# Designing a nanobody against a DUF1905 domain-containing protein

The target is a DUF1905 domain-containing protein: MAQKIIAKIRTKLQIGTGKGAWTYIVWDGVADAFGTRQPVKVRGKIDGQLFENSFLPVKDGTHLLGVNAKTRKAIKKEAGDEVSVEIYERI

The starting nanobody, numbered sequentially like the target: QLQLVESGGGLVQAGGSLRLSCTASGFGRTAGWFRQGPGKEREFVASIIVRSGSTYYADSVKGRFTISRDNAKNTLYLQMNSLKSEDTAVYYCATTEVYYSHTILEEDVDYWGKGTRVTVSS

Modelled complex:
Amino acid sequence: MAQKIIAKIRTKLQIGTGKGAWTYIVWDGVADAFGTRQPVKVRGKIDGQLFENSFLPVKDGTHLLGVNAKTRKAIKKEAGDEVSVEIYERI
Amino acid sequence: QLQLVESGGGLVQAGGSLRLSCTASGFGRTAGWFRQGPGKEREFVASIIVRSGSTYYADSVKGRFTISRDNAKNTLYLQMNSLKSEDTAVYYCATTEVYYSHTILEEDVDYWGKGTRVTVSS
């Protein structure tokens, strides 16, 4: 049975400024997809690599999702590179 | 059950313009246009994220076609300018509940219109 997909997002990896900055993606569709502006933990794939992580809200109504170093190494991408993200479910 | 009805197709000379409309009872999270030319597979043309209004275009139509939506009328538009013979096709309105921030994949489309024919003559 095929996995139901909630969203397919193509976006660039971004990195914050300063020391200890983290790499993330931005998505403005969390409230529409899940009916909340609170944190939303999801299961999905980034460039085919499985992940589970939380979309964390910011004031402009969008959410940020961290993309850790293990995942970035697996997909061979870094900040500035475009990734394809599939969101399957909220957990 | 959603119904999508396209209109505005017809015969137009190369270099001309045409505006397609798609009226629907509603749209999913992403709406767009596909086309199928003679002897070709159906291909993506343009899409719009219903909530945000963000748009995406196939390379072959960038700068010539503009997708837009009238939220109050539940109507999707495709403004086609600088038409070429290669744009000759049946144009289909499409919508999906999947949020796409890029090209819509045909297999993820939930609802299709019946199509409206556009013929570009030289």

Every structure and every effect on binding described here is computed, not measured.

## R51->F/S52->Y/Y100->I

In the binder's CDR2 loop, R51 forms a salt bridge with target D32, while S52 has no stable contact. In CDR3, Y100 lies against target K8 and hydrogen-bonds to it. How does R51->F/S52->Y/Y100->I bind compared with the starting design?

About equally well, by prediction, so the starting design remains the current lead. F51 and I100 only graze their partners, but Y52 rests on target D28, G29 and D32 and hydrogen-bonds to the D28 backbone. Gains and losses may cancel.

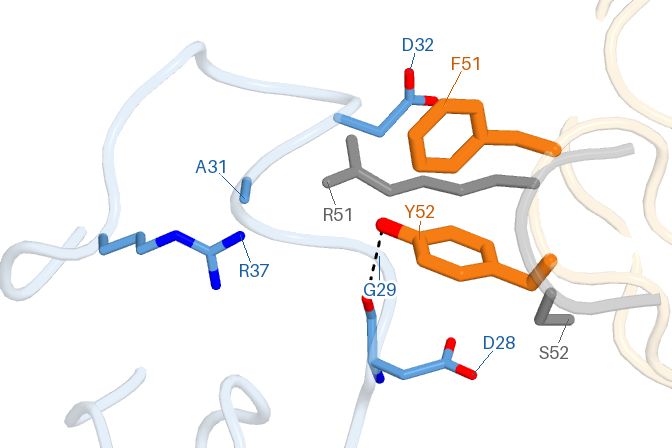
S52->Y and R51->F, with old side chains in gray, new ones in orange, and target D28, G29, A31, D32 and R37 in blue. Only one of the repeated predictions is pictured each time, with dashes for its possible hydrogen bonds; a bond that most other predictions lack is treated as absent in the text.

## V98->E

Binder V98, in CDR3, sits against A7 and K8 on a target strand. Would V98->E make the binder better?

Probably not; predicted binding is worse, and valine stays. The variant cannot be placed reliably, so contacts offer no explanation, though a charge may be costly where a nonpolar group once nestled.

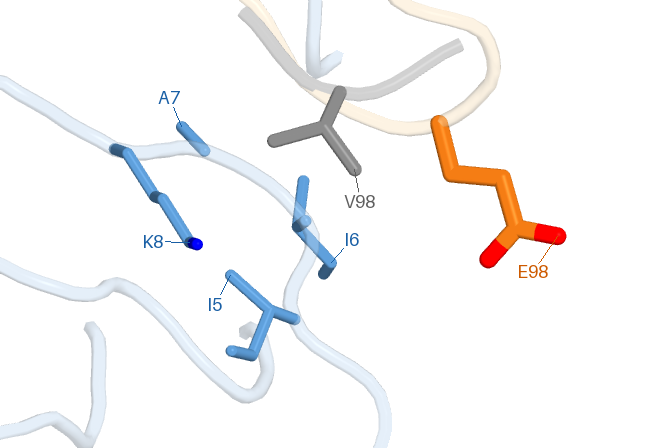
V98->E beside target I5, I6, A7 and K8.

## S101->E

Binder S101 pairs its backbone with that of target K8, touches I9 and hydrogen-bonds to the R10 backbone. Which way does affinity move with S101->E?

Downward, in the prediction, and the replacement is dropped. No trustworthy bound structure emerges, leaving the cause open.

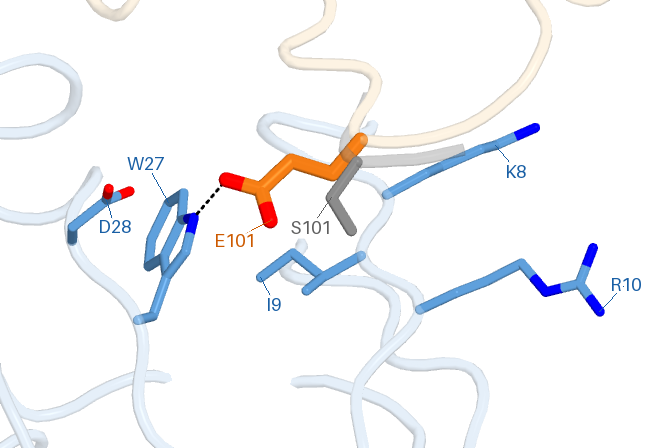
S101->E beside target K8, I9, R10, W27 and D28.

## H102->M

Binder H102, also in CDR3, leans on target K8 and R10. Is H102->M worse at binding than the current lead?

No, it is computed to be equivalent, and the lead stands. Methionine touches the same pair, suggesting that it can stand in for histidine along their long side chains. Binder V98 and D110 also reach target K4, without evident benefit.

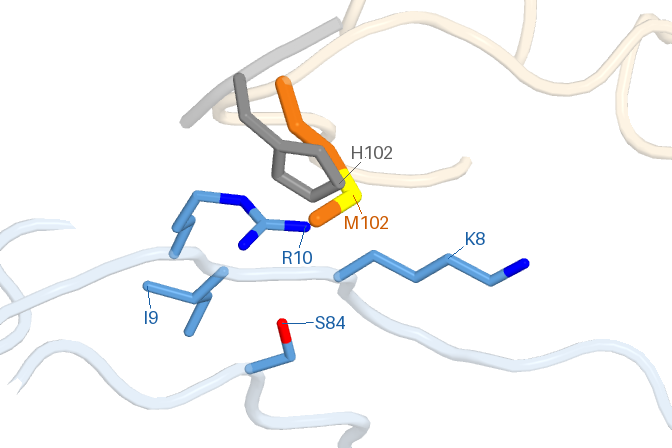
H102->M beside target K8, I9, R10 and S84.

## Y100->S

This step shrinks binder Y100, which touches and hydrogen-bonds to target K8. True or false: Y100->S would favor binding?

False; predicted binding is essentially unaffected, so tyrosine stays. Serine hardly reaches K8, which suggests that this design can spare the tyrosine's contacts.

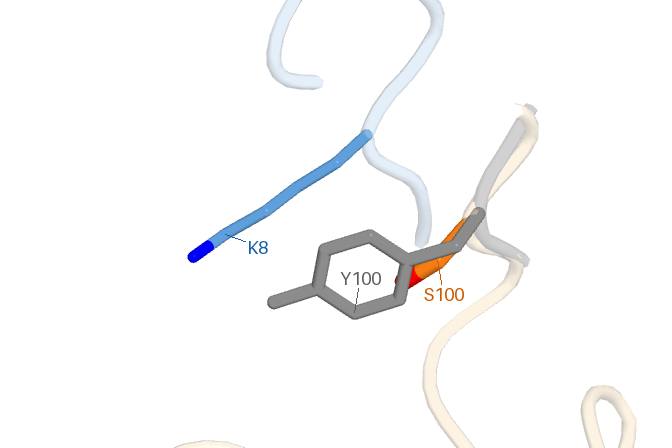
Y100->S beside target K8.

## R51->S/S101->E

Binder R51 pairs with the charge of target D32, and S101 runs along target K8, I9 and R10. What is the call on R51->S/S101->E: keep, cut or indifferent?

Indifferent; modelled binding is flat, and the lead is unchanged. S51 hydrogen-bonds to target D32. E101 retains the backbone pairing and hydrogen-bonds to target W27, but lies near the like charge of D28. Since glutamate alone fared worse, its effect appears to depend on binder position 51.

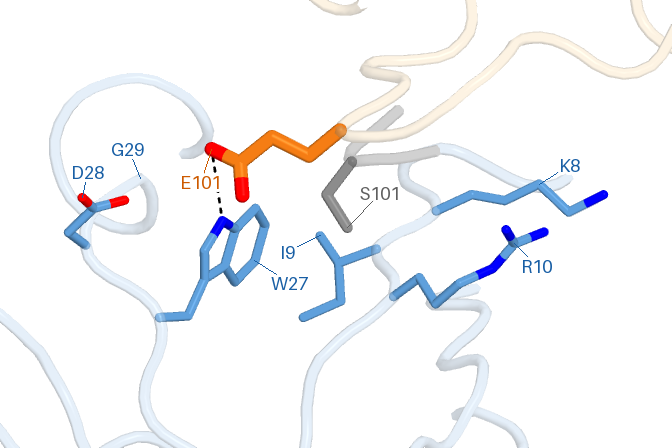
S101->E amid target K8, I9, R10, W27, D28 and G29.

## H102->Y

The ring of binder H102 lies on target K8 and R10. How does H102->Y bind compared with the current lead?

It is predicted to bind more tightly and becomes the lead. Tyrosine touches the same pair, and binder Y99 gains contact with target I9. The larger ring may cover the hydrocarbon stems of lysine and arginine better than histidine or methionine does.

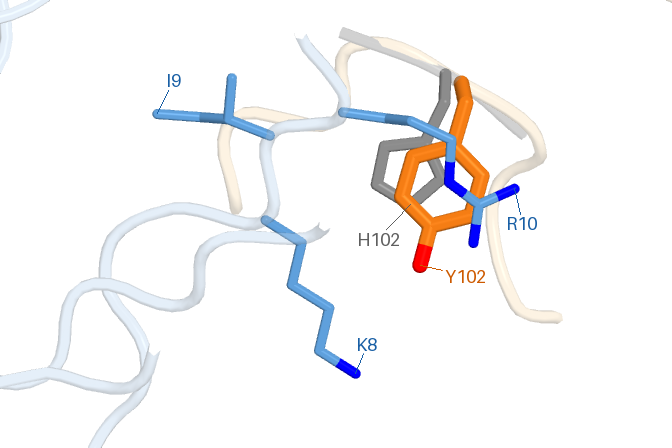
H102->Y beside target K8, I9 and R10.

## Y100->A

Binder Y100 still rests on target K8 and hydrogen-bonds to it. Would Y100->A improve the binder?

Probably not; it looks worse in the model and is discarded. Alanine just brushes target R10, and the binder shifts, losing the backbone bonds from Y99 to target I6 and from S101 to target K8. That loosened pairing may be the cost. Small size alone is a poor explanation, since serine was tolerated in the earlier lead.

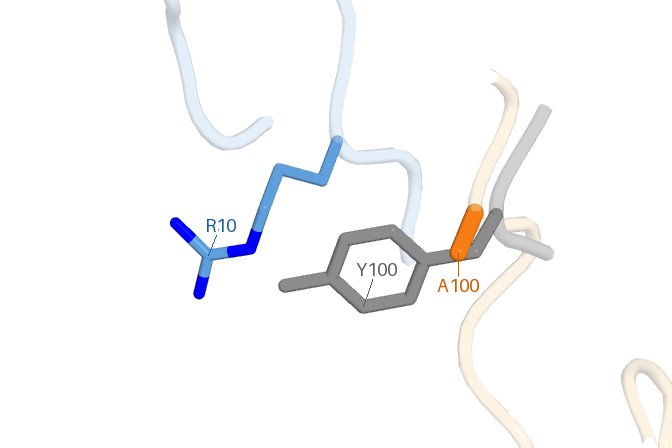
Y100->A near target R10, with the old binder superimposed on the new pose.

## Y99->P/Y102->D

Binder Y99 pairs its backbone with target I6 and K8, touches A7, I9 and W27, and hydrogen-bonds to D28. Y102 covers target K8 and R10. Where does affinity go with Y99->P/Y102->D?

Sharply downward, by prediction, with no dependable binding geometry, so neither is kept. Proline lacks the amide hydrogen used in strand pairing, a plausible cause, but two aromatic rings also vanish at once.

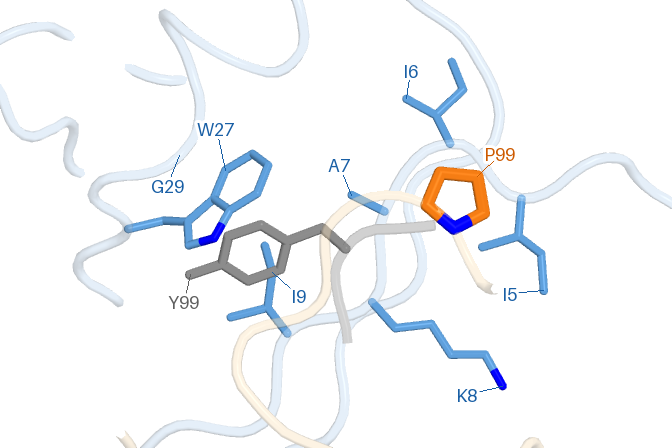
Y99->P beside target I5 through I9, W27 and G29.

## R51->S/Y99->K/Y100->F

Binder R51 bridges to target D32, Y99 spans the target strand and W27, and Y100 hydrogen-bonds to target K8. Is R51->S/Y99->K/Y100->F worse at binding than the current lead?

Yes, it is predicted to be far worse and is set aside. The complex is too uncertain to read. Lysine may fit poorly among the largely nonpolar neighbors of Y99, although this step does not isolate it.

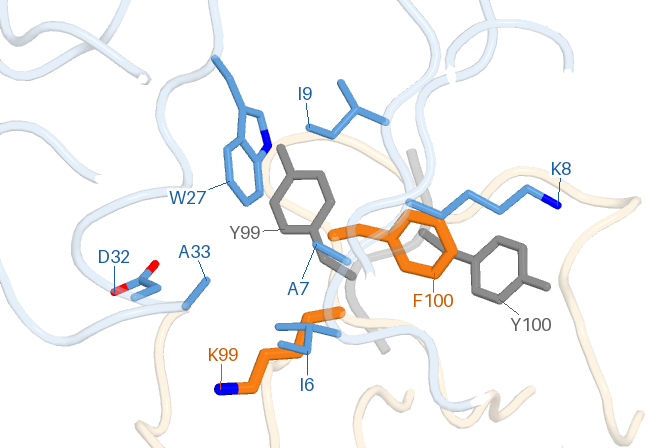
Y99->K and Y100->F beside target I6 through I9, W27, D32 and A33.

## E97->R/Y100->S/L105->W

In the binder's CDR3, E97 grazes target I6, Y100 hydrogen-bonds to target K8, and L105 scarcely reaches that lysine. True or false: E97->R/Y100->S/L105->W would favor binding?

False; it is expected to disfavor binding, and the lead holds. R97 finds no lasting partner and S100 only brushes target K8, while binder W105, E107 and D108 gain contacts with it. This crowding may displace more useful interactions, since Y102 leaves K8 and S101 loses its bond to target R10.

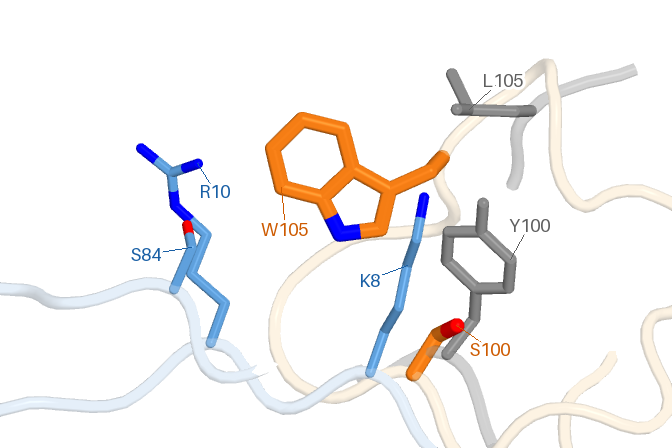
L105->W and Y100->S beside target K8, R10 and S84.

## R51->Y/Y100->I

Binder R51 forms its salt bridge with target D32 but sits near the positive target R37, while Y100 bonds to target K8. Keep, cut or indifferent for R51->Y/Y100->I?

Keep; predicted binding improves, and both enter the lead. Y51 rests on target D32 and I100 on target K8, without the former polar bonds. Relief of repulsion from R37 may contribute, but earlier variants with phenylalanine or serine here brought no gain, so it is unlikely to be the whole story.

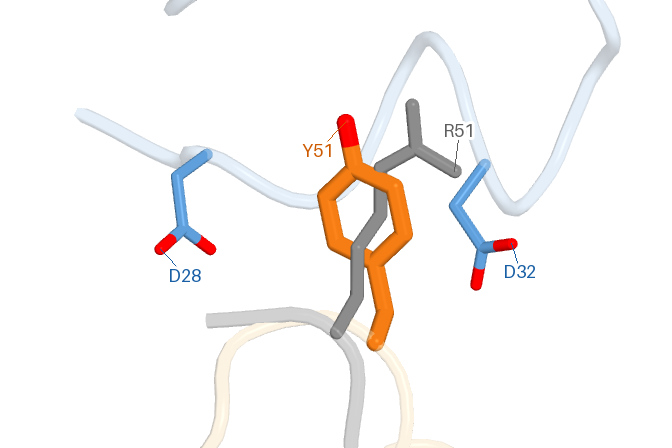
R51->Y beside target D28 and D32.

## G28->L/E97->N/T103->P

Binder G28, in CDR1, and E97 and T103, in CDR3, have no persistent target contacts. How does G28->L/E97->N/T103->P compare with the current lead?

It binds more tightly in the model, and all three are carried forward. None of the new residues engages the target steadily, yet binder Y51 gains hydrogen bonds to target W27 and D28. Meanwhile binder R29 loses its salt bridge to target D32, and Y99 releases target I9 and D28. The loops may settle differently, though no single replacement can take credit.

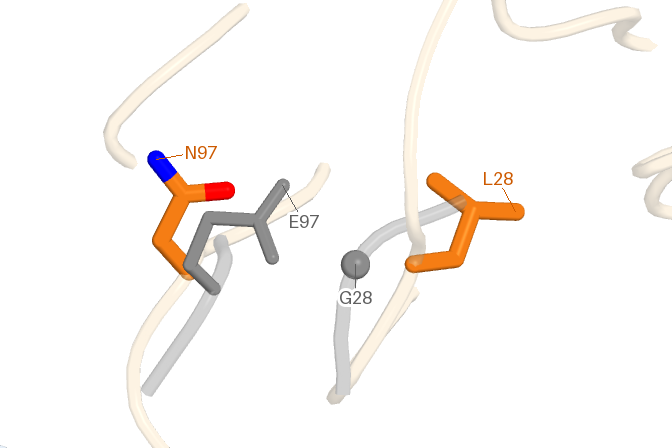
E97->N and G28->L, with no target residue near enough to draw.

## Y51->R

Binder Y51 now hydrogen-bonds to target W27 and D28 and lies across D28, G29 and D32. Would Y51->R make the binder better?

Probably not; computed binding is far worse, so tyrosine stays. Arginine touches only target D32, and binder Y99 loses its contact with target W27 and its bond to D32. This acidic patch apparently favors a ring with a hydroxyl over a simple opposite charge.

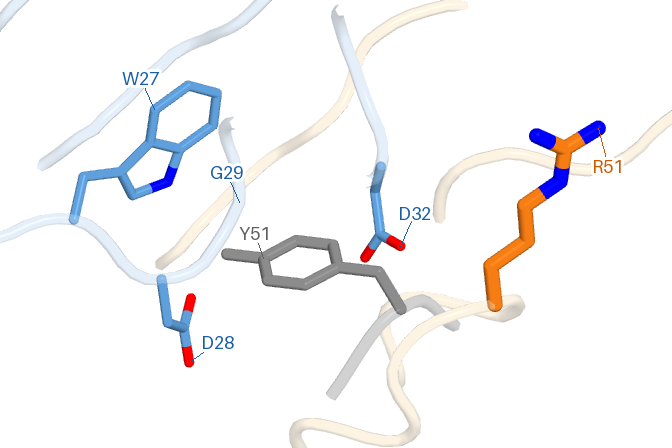
Y51->R beside target W27, D28, G29 and D32.

## Y99->M/Y102->E

Besides pairing with the target strand, binder Y99 now touches target W27, D32 and A33 and hydrogen-bonds to D32. Y102 lies on target K8 and R10. Which way does affinity move with Y99->M/Y102->E?

Steeply downward, by prediction, and the lead is retained. No reliable complex is available to divide the blame. Methionine cannot reproduce the hydroxyl's bonding, and any attraction between glutamate and the basic target pair seems insufficient to compensate.

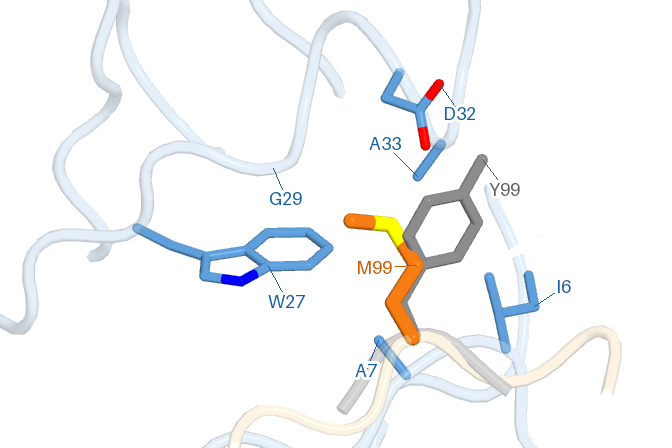
Y99->M beside target I6, A7, W27, G29, D32 and A33.

## Y51->H/Y102->H

Binder Y51 bonds to target W27 and D28, while Y102 covers target K8 and R10. Is Y51->H/Y102->H worse at binding than the current lead?

Yes, much worse in the model, so both tyrosines remain. H102 retains its neighbors, but H51 touches only target D32, and binder Y99 and S101 lose bonds to target D32 and R10, respectively. Histidine is probably too short at 51, and it was already the less favored ring at 102.

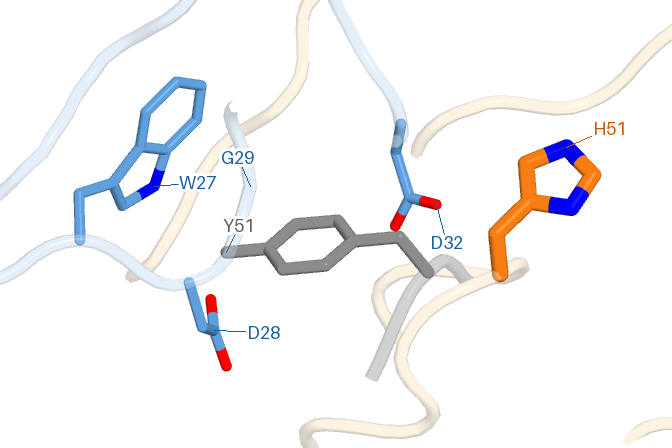
Y51->H beside target W27, D28, G29 and D32.

## Y51->H/L105->Y

Binder Y51 spans target W27, D28, G29 and D32, whereas L105 merely skims target R10. True or false: Y51->H/L105->Y would favor binding?

False; it is predicted to disfavor binding strongly and is dropped. Y105 settles on target R10 and hydrogen-bonds to it, but H51 again reaches only target D32. The added contact apparently cannot repay the losses around position 51.

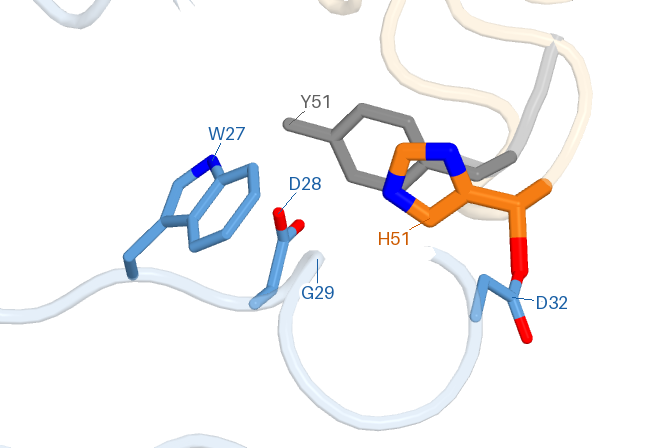
Y51->H near target W27, D28, G29 and D32.

## Y99->V

Binder Y99 pairs with target I6 and K8 through its backbone, and also touches W27 and hydrogen-bonds to D32. Keep, cut or indifferent for Y99->V?

Cut; predicted binding worsens greatly. Valine preserves the backbone pairing and touches target A7, D32 and A33, but loses W27 and the bonds to D32. Binder Y51 also loses its hydrogen bonds. Backbone pairing therefore seems insufficient without tyrosine's long, polar-tipped side chain.

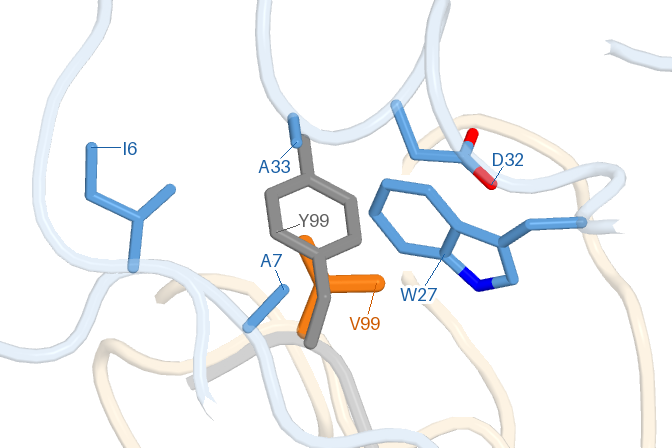
Y99->V beside target I6, A7, W27, D32 and A33.

## T30->V

Binder T30, in CDR1, makes no sustained contact with the target. How does T30->V bind compared with the current lead?

More tightly, by prediction, and it becomes the lead. Valine has no stable target contact either, and binder Y99 no longer presses against target I6, so the contacts do not explain the gain. Swapping a hydroxyl for a methyl might help the loop settle.

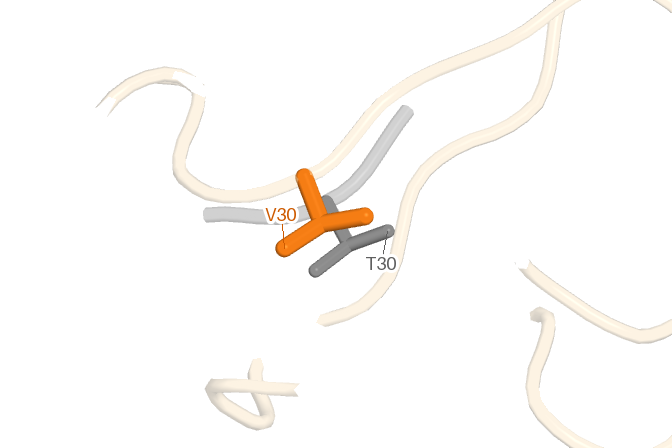
T30->V, with no target residue within drawing distance.

## What this target wants from a binder

The best design carries G28->L/T30->V/R51->Y/E97->N/Y100->I/H102->Y/T103->P. It is predicted to bind far better than the starting nanobody, with a confidently modelled interface.

Its sequence: QLQLVESGGGLVQAGGSLRLSCTASGFLRVAGWFRQGPGKEREFVASIIVYSGSTYYADSVKGRFTISRDNAKNTLYLQMNSLKSEDTAVYYCATTNVYISYPILEEDVDYWGKGTRVTVSS

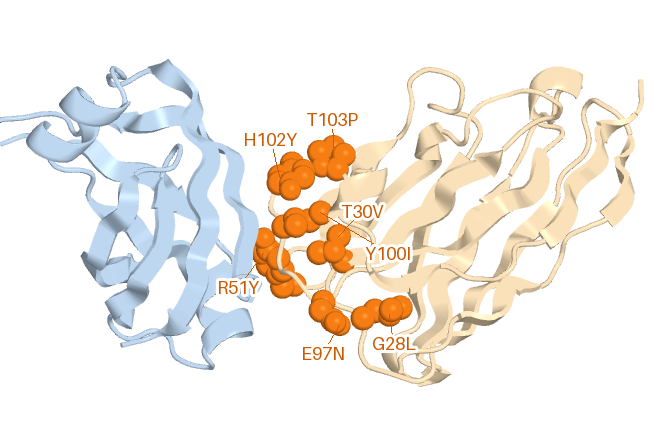
The whole final complex, with the target in pale blue, the binder in pale orange and the changed side chains as orange spheres.

The predictions favor a CDR3 that pairs with the target's strand, using the backbones of binder Y99 and S101 to hold target I6 and K8. Around that pairing, they favor nonpolar V98 against target A7 and K8, small, polar S101 near the target R10 backbone, and aromatic Y102 across target K8 and R10. Binder D108 adds a salt bridge to target K8, although no step tests it.

The clearest preferences are for tyrosine at binder positions 51 and 99. Both reach target W27 and the helix bearing D32, combining broad rings with hydrogen bonds. Position 100 is more permissive, and replacements away from the contact surface can also improve predicted binding.

The predictions argue against giving up either of those tyrosines, against glutamate at 98, and against alanine at 100 or a lone glutamate replacement at 101. Opposite charges and extra contacts at position 105 bring no predicted net gain in variants that disturb the central interactions.